# Mutating an antibody against NA from Lawsonia intracellularis

The target is NA from Lawsonia intracellularis: MSSQYFQQIMEDFFKELGIESYKQPELTYVLTAQDFGEIIIAEQPTQWVTLLAQIGEKPFDSSILWYQDILIENSLLDKATPKPSLGLIGKTLIQNAQLPLEYLTLQLLKQWIEFFLKIAVENQKRFIVNWKENV

The starting antibody Fv, numbered sequentially along each chain: VH: QVQLVQSGAEVKKPGASVKVSCKASGYTFTSHYMNWVRQAPGQGLEWMGNIDPYSGTINYNEKFKNRVTMTRDTSTSTVYMELSSLRSEDTAVYYCARKKNGAFAYWGQGTLVTVSS VL: DIVMTQSPDSLAVSLGERATINCKSSQSLFLSLINNNSLTWYQQKPGQPPKLLIYWASKRASGVPDRFSGSGSGTDFTLTISSLQAEDVAVYYCQNSRGSNQTFGGGTKVEIK

Backbone model:
Amino acid sequence: MSSQYFQQIMEDFFKELGIESYKQPELTYVLTAQDFGEIIIAEQPTQWVTLLAQIGEKPFDSSILWYQDILIENSLLDKATPKPSLGLIGKTLIQNAQLPLEYLTLQLLKQWIEFFLKIAVENQKRFIVNWKENV
Amino acid sequence: QVQLVQSGAEVKKPGASVKVSCKASGYTFTSHYMNWVRQAPGQGLEWMGNIDPYSGTINYNEKFKNRVTMTRDTSTSTVYMELSSLRSEDTAVYYCARKKNGAFAYWGQGTLVTVSS
Amino acid sequence: DIVMTQSPDSLAVSLGERATINCKSSQSLFLSLINNNSLTWYQQKPGQPPKLLIYWASKRASGVPDRFSGSGSGTDFTLTISSLQAEDVAVYYCQNSRGSNQTFGGGTKVEIK
């Protein structure tokens, strides 16, 4: 039941972009953005839609302060706008966000992915490419 | 190694139908759309439509909407394209093709369909 | 439908010289959400299916020599062969891969002068 609604939104989304959907088992969709990489869009857990992206690998010469800054970013203190969460799988920094499926519309999905990608690019620059220790 | 292997050449009379098969291997069949592109002798390329093997959903080039049918068999990883009410201008090589990064990276060998009285 | 216009229809170039092929779309092919130009270039030799050369307007496909390059954005695109080789004699097609109807340019035949 919820899987059909998710599938319909996703197919409408890809159709509006004019690109073919790429999907894997368990209603997992993949969107590739030039100069960034892949965003995973999945109904996981049931009735929730999750956005996921790999931001990059922990810089070789970074210290415990790298982890600390990630945790501070997740605190959302002094943030005007809610941001996607950051997490780790091993040494890989990931970004994720979730919304209930029942409130998701095609228009909200477009705005959500646009914002998610913008933040993912910013996080890649800040935590991976241009990481500087600020003590 | 992605492979797309098509059925053999066909000769048909005007008004008949033709069904071309495309067997896919080397990837997860249901993860990607399959496209059909044709090329008349000495002419350019014309997209006919595609099918999502996961759902069976079809997107048509409007030119062919009333004459083309696409189906798939997930147990054999095969898609089919059937063109009905054939005319002499339907004489062409018919290709199946799969995208990577938005571009047709993988093509079948092509199937010549000749329509002559 | 997005109309794809290639120029010239045919082109004769001396070995080792530069060949330039233009492609113009009737609508922008830029997808701002994912930062892509949905423009593709193919090479086709007689009796063969098309071969992918360039995707996203400027990215070379795997195994494509460095002498092939794509440029442009929006509605105006160019394929350049910096030093034509004998094996580059073929017909070249641009393609819109954005819209619901995937449209191809009319082709450009490249020959040795």

Every structure and binding outcome here comes from computation rather than experiment.

## Round 1: light N35L and G99S

Light Asn35 grazes the target's Gln34 and Asp35, and light Gly99 brushes its Gly18. Should N35L and G99S go into affinity maturation?

Result: No; they are predicted to undermine binding, so the starting design remains our template, the best so far. The variant has no reliable pose. Leucine may be a poor match for its polar neighbours, though either mutation could be responsible.

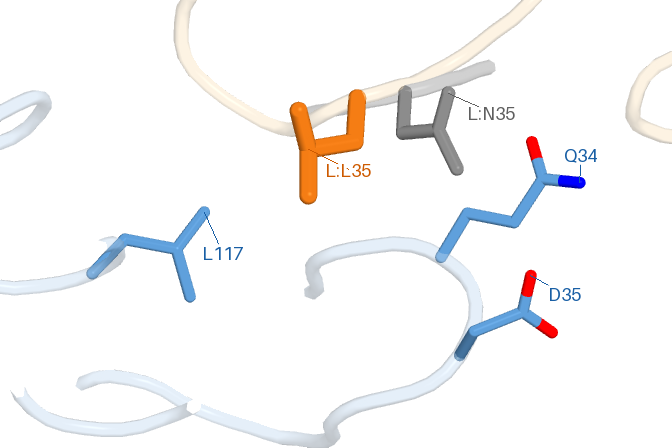
Light N35L near target Gln34, Asp35 and Leu117, with the old side chain gray, the new one orange and the target blue. These views use one predicted model apiece and draw its polar contacts as dashes; a bond that most other predictions lack is treated as absent in the text.

## Round 2: light L31Y and I34M

Light Leu31 skims target Leu17 and Ile19. Light Ile34 rests against target Leu31 and Ala33, with a backbone-to-backbone hydrogen bond to Gln34. Which way does affinity move with L31Y and I34M?

Result: Sharply downward in the prediction, and the template stays. No dependable pose emerges. Both replacements are largely hydrophobic, so shape may matter here as well as greasiness.

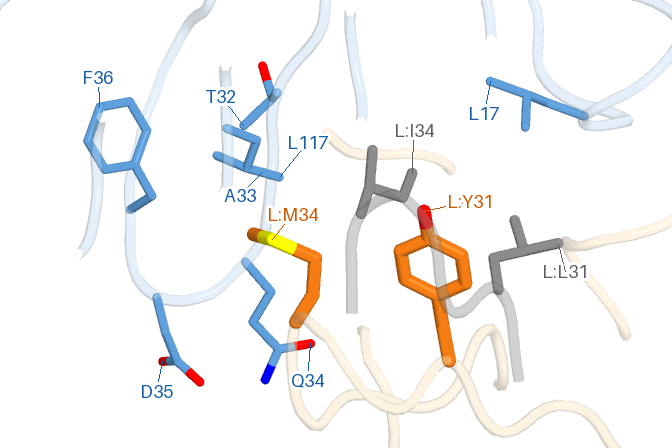
Light I34M and L31Y, overlaid on the template's pose, near target Leu17, Ala33 and Gln34.

## Round 3: heavy S31D and light R98Y

Heavy Ser31 lies against target Tyr22 and hydrogen-bonds to the Lys23 backbone through both its own backbone and its hydroxyl. Light Arg98 grazes target Leu17 and Gly18. Will the target be bound less tightly after S31D and R98Y?

Result: Yes, far less tightly by prediction, so both are dropped. The pose is uncertain. Aspartate cannot donate a hydrogen bond as serine's hydroxyl can, which may contribute.

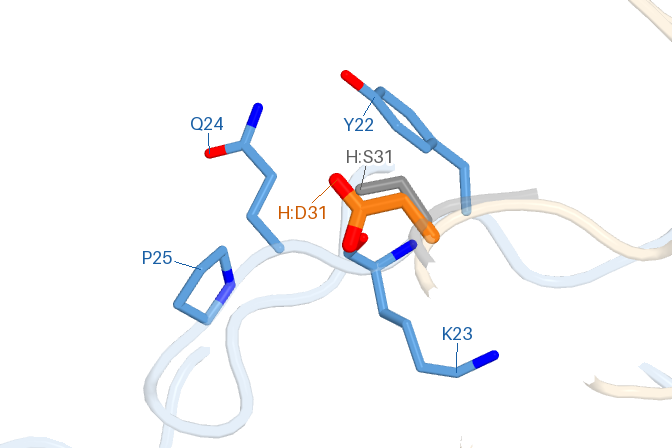
Heavy S31D, overlaid on the template's pose, beside target Tyr22 and Lys23.

## Round 4: light L31K and N35D

Light Leu31 sits at the edge of target Leu17 and Ile19, and light Asn35 at the edge of target Gln34 and Asp35. Do L31K and N35D belong in affinity maturation?

Result: No; predicted binding suffers badly, and we keep the template. Without a trustworthy pose we can only infer why: lysine brings charge toward hydrophobic residues, and the new aspartate may repel the target's Asp35.

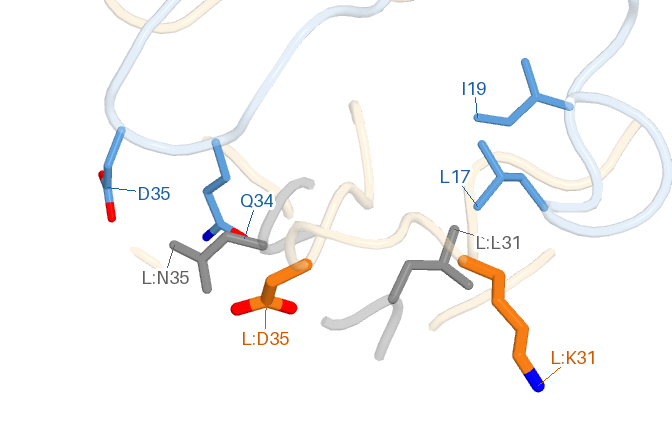
Light L31K and N35D with target Leu17, Ile19, Gln34 and Asp35.

## Round 5: heavy S31R and N35V

Heavy Ser31 holds target Tyr22 and Lys23, while heavy Asn35 hydrogen-bonds to target Glu20. Where does affinity go with S31R and N35V?

Result: Steeply downward in the model, so neither is kept. The complex cannot be placed with confidence. Valine's side chain has no way to hydrogen-bond to Glu20, and arginine may be too bulky so near the target's backbone.

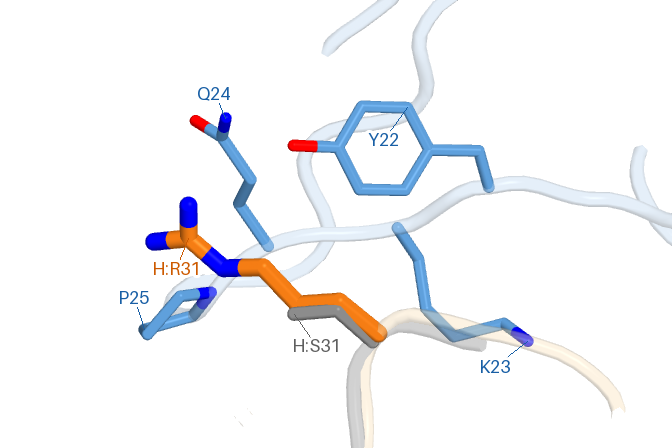
Heavy S31R, overlaid on the template's pose, beside target Tyr22 and Lys23.

## Round 6: light I34F and S97D

Light Ile34 contacts target Leu31, Ala33 and Gln34, whereas light Ser97 only brushes target Gly18. Does the grip loosen after I34F and S97D?

Result: Yes, the predicted grip is much looser, and the template stands. There is no convincing pose. A rigid ring may not fit isoleucine's place, or the added charge may be unwelcome near Gly18.

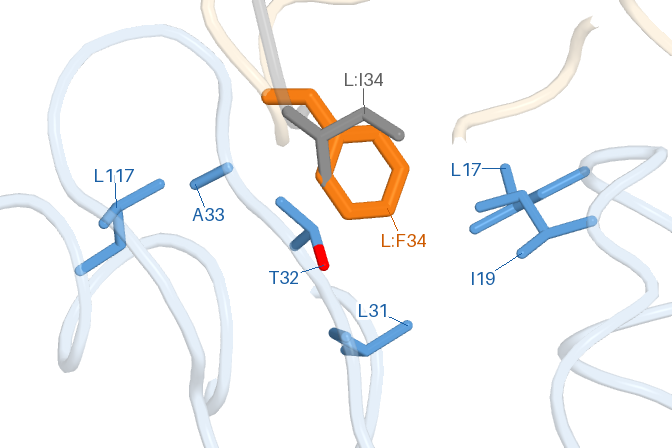
Light I34F among target Leu17, Ile19, Leu31, Ala33 and Leu117.

## Round 7: heavy Y54D and light S97F

Heavy Tyr54 leans on target Lys23 and Leu27, and light Ser97 skims target Gly18. Should Y54D and S97F go forward?

Result: No; they are expected to weaken binding greatly. The pose is unresolved. Aspartate might pair with Lys23, but it gives up the broad ring that covers Leu27, and phenylalanine may crowd the Gly18 loop.

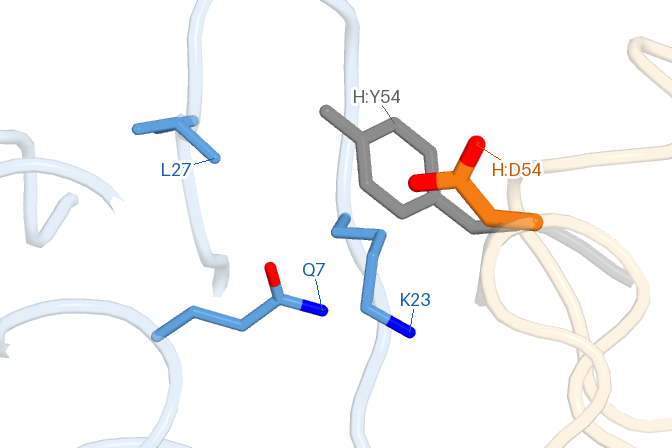
Heavy Y54D, overlaid on the template's pose, near target Gln7, Lys23 and Leu27.

## Round 8: heavy S31E and light N37Q

Heavy Ser31 meets target Tyr22 and the Lys23 backbone, and light Asn37 lightly touches target Gln34. In which direction do S31E and N37Q push affinity?

Result: Far downward, as computed, and the template is unchanged. No pose is credible. Both charges have now fared poorly at heavy 31, hinting that a small, neutral residue suits it, though each came with a second mutation.

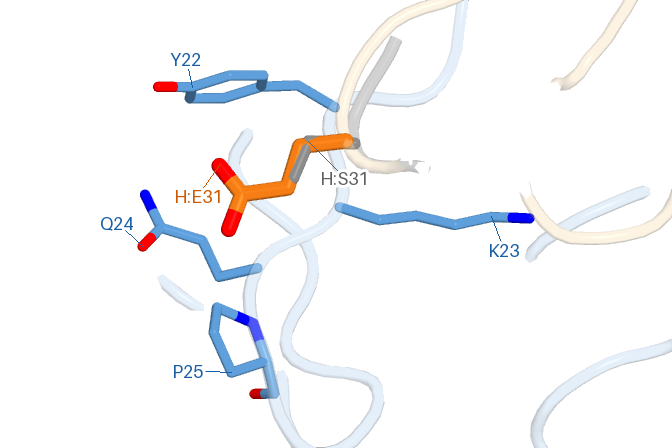
Heavy S31E beside target Tyr22, Lys23, Gln24 and Pro25.

## Round 9: heavy G102N and light G99S

Heavy Gly102 has no lasting contact with the target, and light Gly99 grazes target Gly18. Is the target held less tightly after G102N and G99S?

Result: No, more tightly in the prediction, and this becomes the template. Heavy Asn102 brushes target Gly18 and Ile19, light Ser99 still grazes Gly18, and light Ile34 gains contact with Ile19. Replacing flexible glycines may steady the antibody's loops. Neither mutation earns sole credit, but G99S is tolerated here, which points suspicion at N35L in round 1.

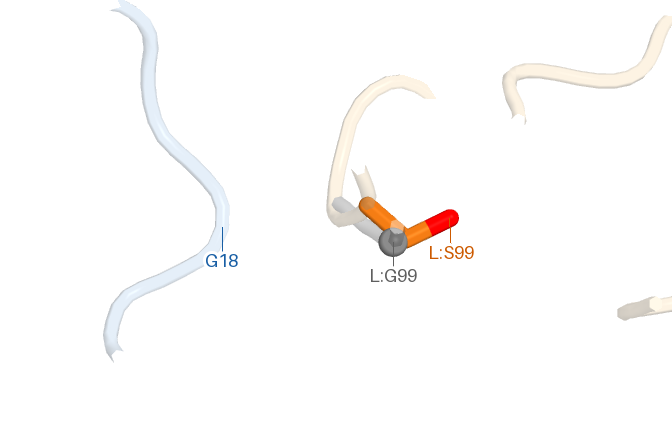
Light G99S next to target Gly18.

## Round 10: heavy S31G and light I34V

Heavy Ser31 engages target Tyr22 and Lys23. Light Ile34 now nestles against target Ile19, Leu31 and Ala33, keeping its backbone bond to Gln34. Are S31G and I34V worth carrying into maturation?

Result: No; modelled binding falls heavily, and the round 9 template stays. The pose is unreliable. Both mutations trim side chains that make contacts, removing a hydroxyl and a methyl group, so smaller does not appear to be safer.

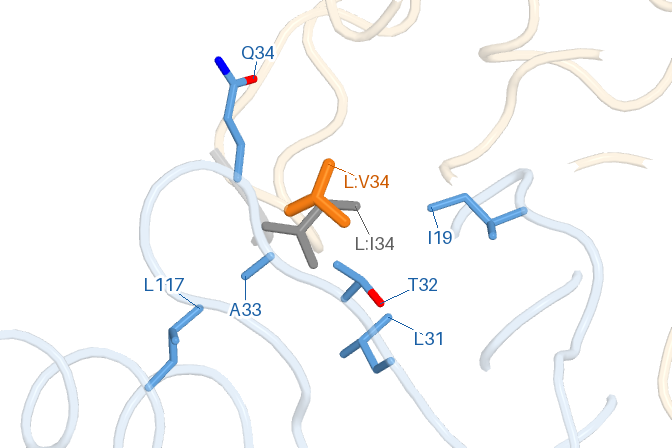
Light I34V, overlaid on the template's pose, near target Ile19, Leu31, Ala33 and Gln34.

## Round 11: light L31D and I34R

Light Leu31 rests on target Ile19, and light Ile34 on target Ile19, Leu31 and Ala33. How does affinity shift with L31D and I34R?

Result: Strongly downward by prediction, so both are discarded. No firm pose is found. Burying charges against this hydrophobic patch would probably cost their hydration and return little.

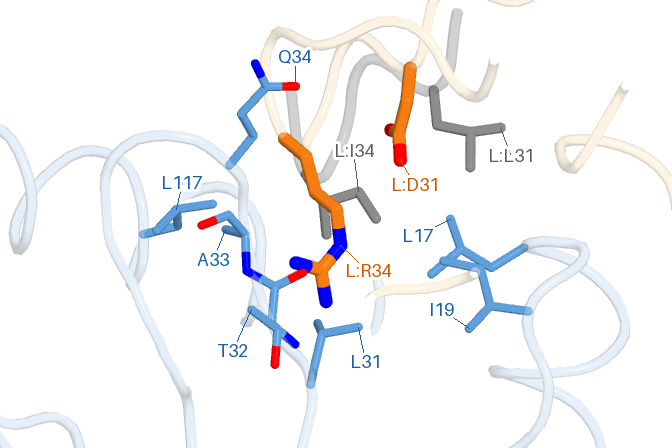
Light I34R and L31D, overlaid on the template's pose, near target Leu17, Ile19, Leu31 and Ala33.

## Round 12: heavy H32R and light F30L

Heavy His32 lies against target Tyr22, while light Phe30 makes no consistent target contact. Will binding be weaker after H32R and F30L?

Result: No, it is predicted to be stronger, giving a new template. Heavy Arg32 keeps the Tyr22 contact, and light Leu30 stays clear of the target. Light Asn36 picks up hydrogen bonds to the backbone of target Thr32 and Gln34, plus contact with Ala33. Meanwhile, heavy Ser31 loses its side-chain bond to Lys23, heavy Tyr54 leaves Leu27, and light Ile34 leaves Ile19. The light loop may have resettled, but these mixed changes do not clearly explain the gain.

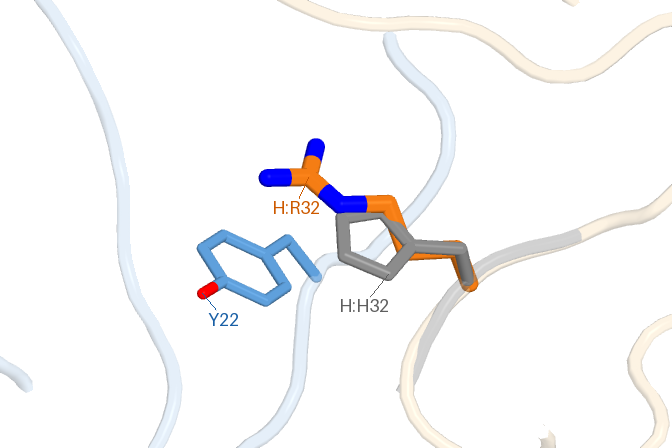
Heavy H32R against target Tyr22.

## Round 13: light S38V and R98K

Light Ser38 has no regular contact with the target, and light Arg98 just reaches target Gly18. Should S38V and R98K go into affinity maturation?

Result: Yes; they are predicted to boost binding, and both join the template. Light Val38 stays off the target, and light Lys98 still only skims Gly18. Elsewhere, heavy Tyr54 regains target Leu27 and light Leu31 settles on Leu17, while heavy Tyr33 loses its hydrogen bond to Glu11. Any benefit is probably indirect, through loop positioning.

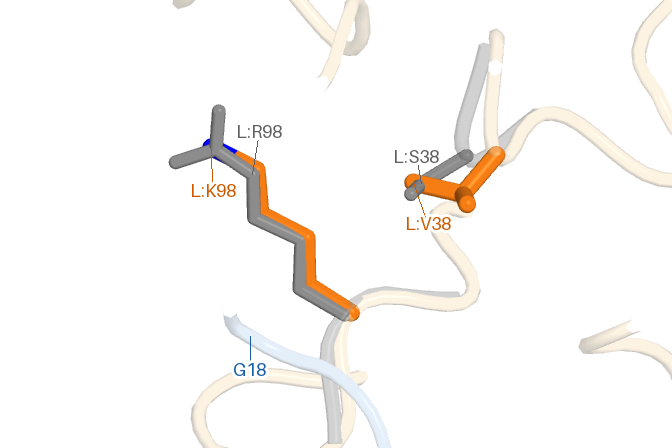
Light R98K and S38V, with target Gly18.

## Round 14: light L33F and I34Y

Light Leu33 fits against target Phe13, Leu17, Lys110 and Glu114. Light Ile34 now touches target Leu17, Leu31, Ala33 and Leu117. Which way do L33F and I34Y take affinity?

Result: A long way down in the model, so the round 13 template holds. The pose is doubtful. Two aromatic rings may overfill a surface that suits branched aliphatic side chains.

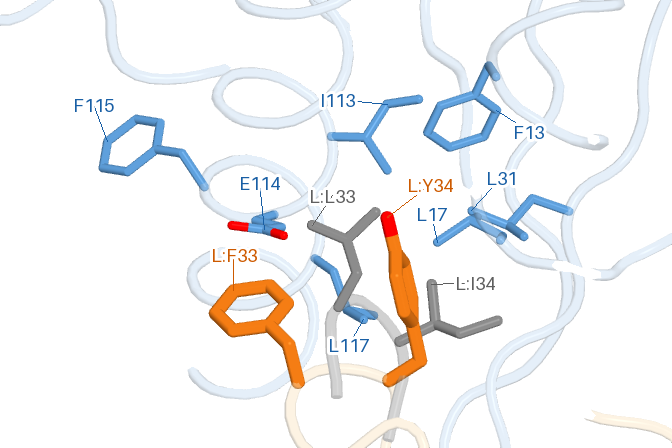
Light I34Y and L33F among target Phe13, Leu17, Leu31, Glu114 and Leu117.

## Round 15: heavy S31T and Y33R

Heavy Ser31 touches target Tyr22 and shares a backbone hydrogen bond with Lys23. Heavy Tyr33 covers target Glu20 and Ser21. Will the target be bound less tightly after S31T and Y33R?

Result: Yes, less tightly by prediction, and neither is kept. Heavy Thr31 preserves the backbone bond and contacts target Tyr22 through Pro25, while light Leu33 gains Ile113. Heavy Arg33 touches Glu20 without forming a salt bridge and loses Ser21. Losing the tyrosine ring may outweigh the added contacts, although threonine could share the blame.

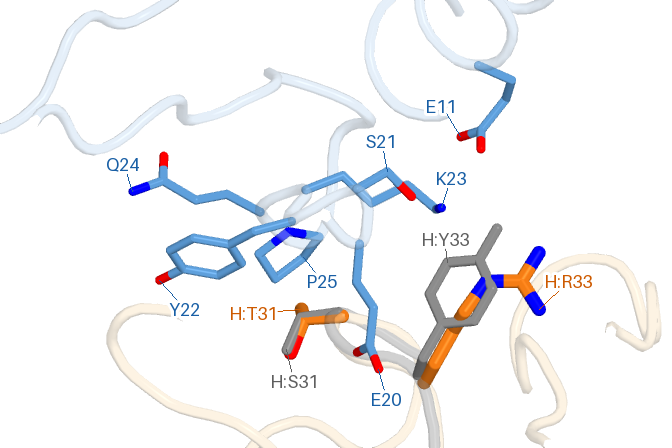
Heavy S31T and Y33R near target Glu11, Glu20, Ser21, Tyr22 and Lys23.

## What this target wants

The best design comes from round 13 and carries heavy H32R and G102N with light F30L, S38V, R98K and G99S. Its predicted binding is far better than the start's, with a confidently modelled interface.

Its sequence: VH: QVQLVQSGAEVKKPGASVKVSCKASGYTFTSRYMNWVRQAPGQGLEWMGNIDPYSGTINYNEKFKNRVTMTRDTSTSTVYMELSSLRSEDTAVYYCARKKNNAFAYWGQGTLVTVSS VL: DIVMTQSPDSLAVSLGERATINCKSSQSLLLSLINNNVLTWYQQKPGQPPKLLIYWASKRASGVPDRFSGSGSGTDFTLTISSLQAEDVAVYYCQNSKSSNQTFGGGTKVEIK

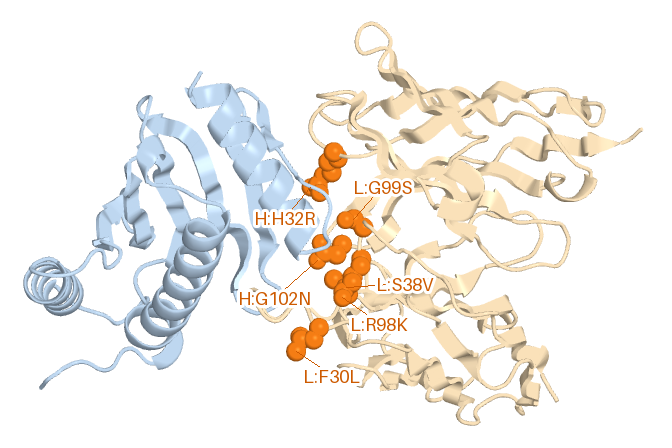
The final complex, with the target pale blue, the binder pale orange and side chains that differ from the start as orange spheres.

On the heavy chain, the predictions favor hydrogen-bond donors at Asn35 and Asn50 for target Glu20, with Lys99 and the Tyr33 ring alongside. They favor small, neutral Ser31 at the target's Lys23 backbone and Arg32 against Tyr22. Acidic Asp52 forms a salt bridge with Lys23, despite sitting near Glu11, and aromatic Tyr54 covers Lys23 and Leu27.

On the light chain, they favor branched aliphatic Leu31, Leu33 and Ile34 for the hydrophobic patch around target Phe13, Leu17, Leu31 and Leu117. Neutral, polar Asn35, Asn36 and Asn37 hydrogen-bond along target Thr32 to Asp35, beside the ring of light Trp56. Small, polar light Ser99 ends up bonded to the backbone of target Gly18 and Ile19.

The predictions disfavor charges or aromatic rings at light 31 and 34, and charges at heavy 31. Every variant that replaces light Ile34 or heavy Ser31 loses ground, while the gains come from the interface's margins. Since all mutations come in pairs, these single-position preferences remain inferences.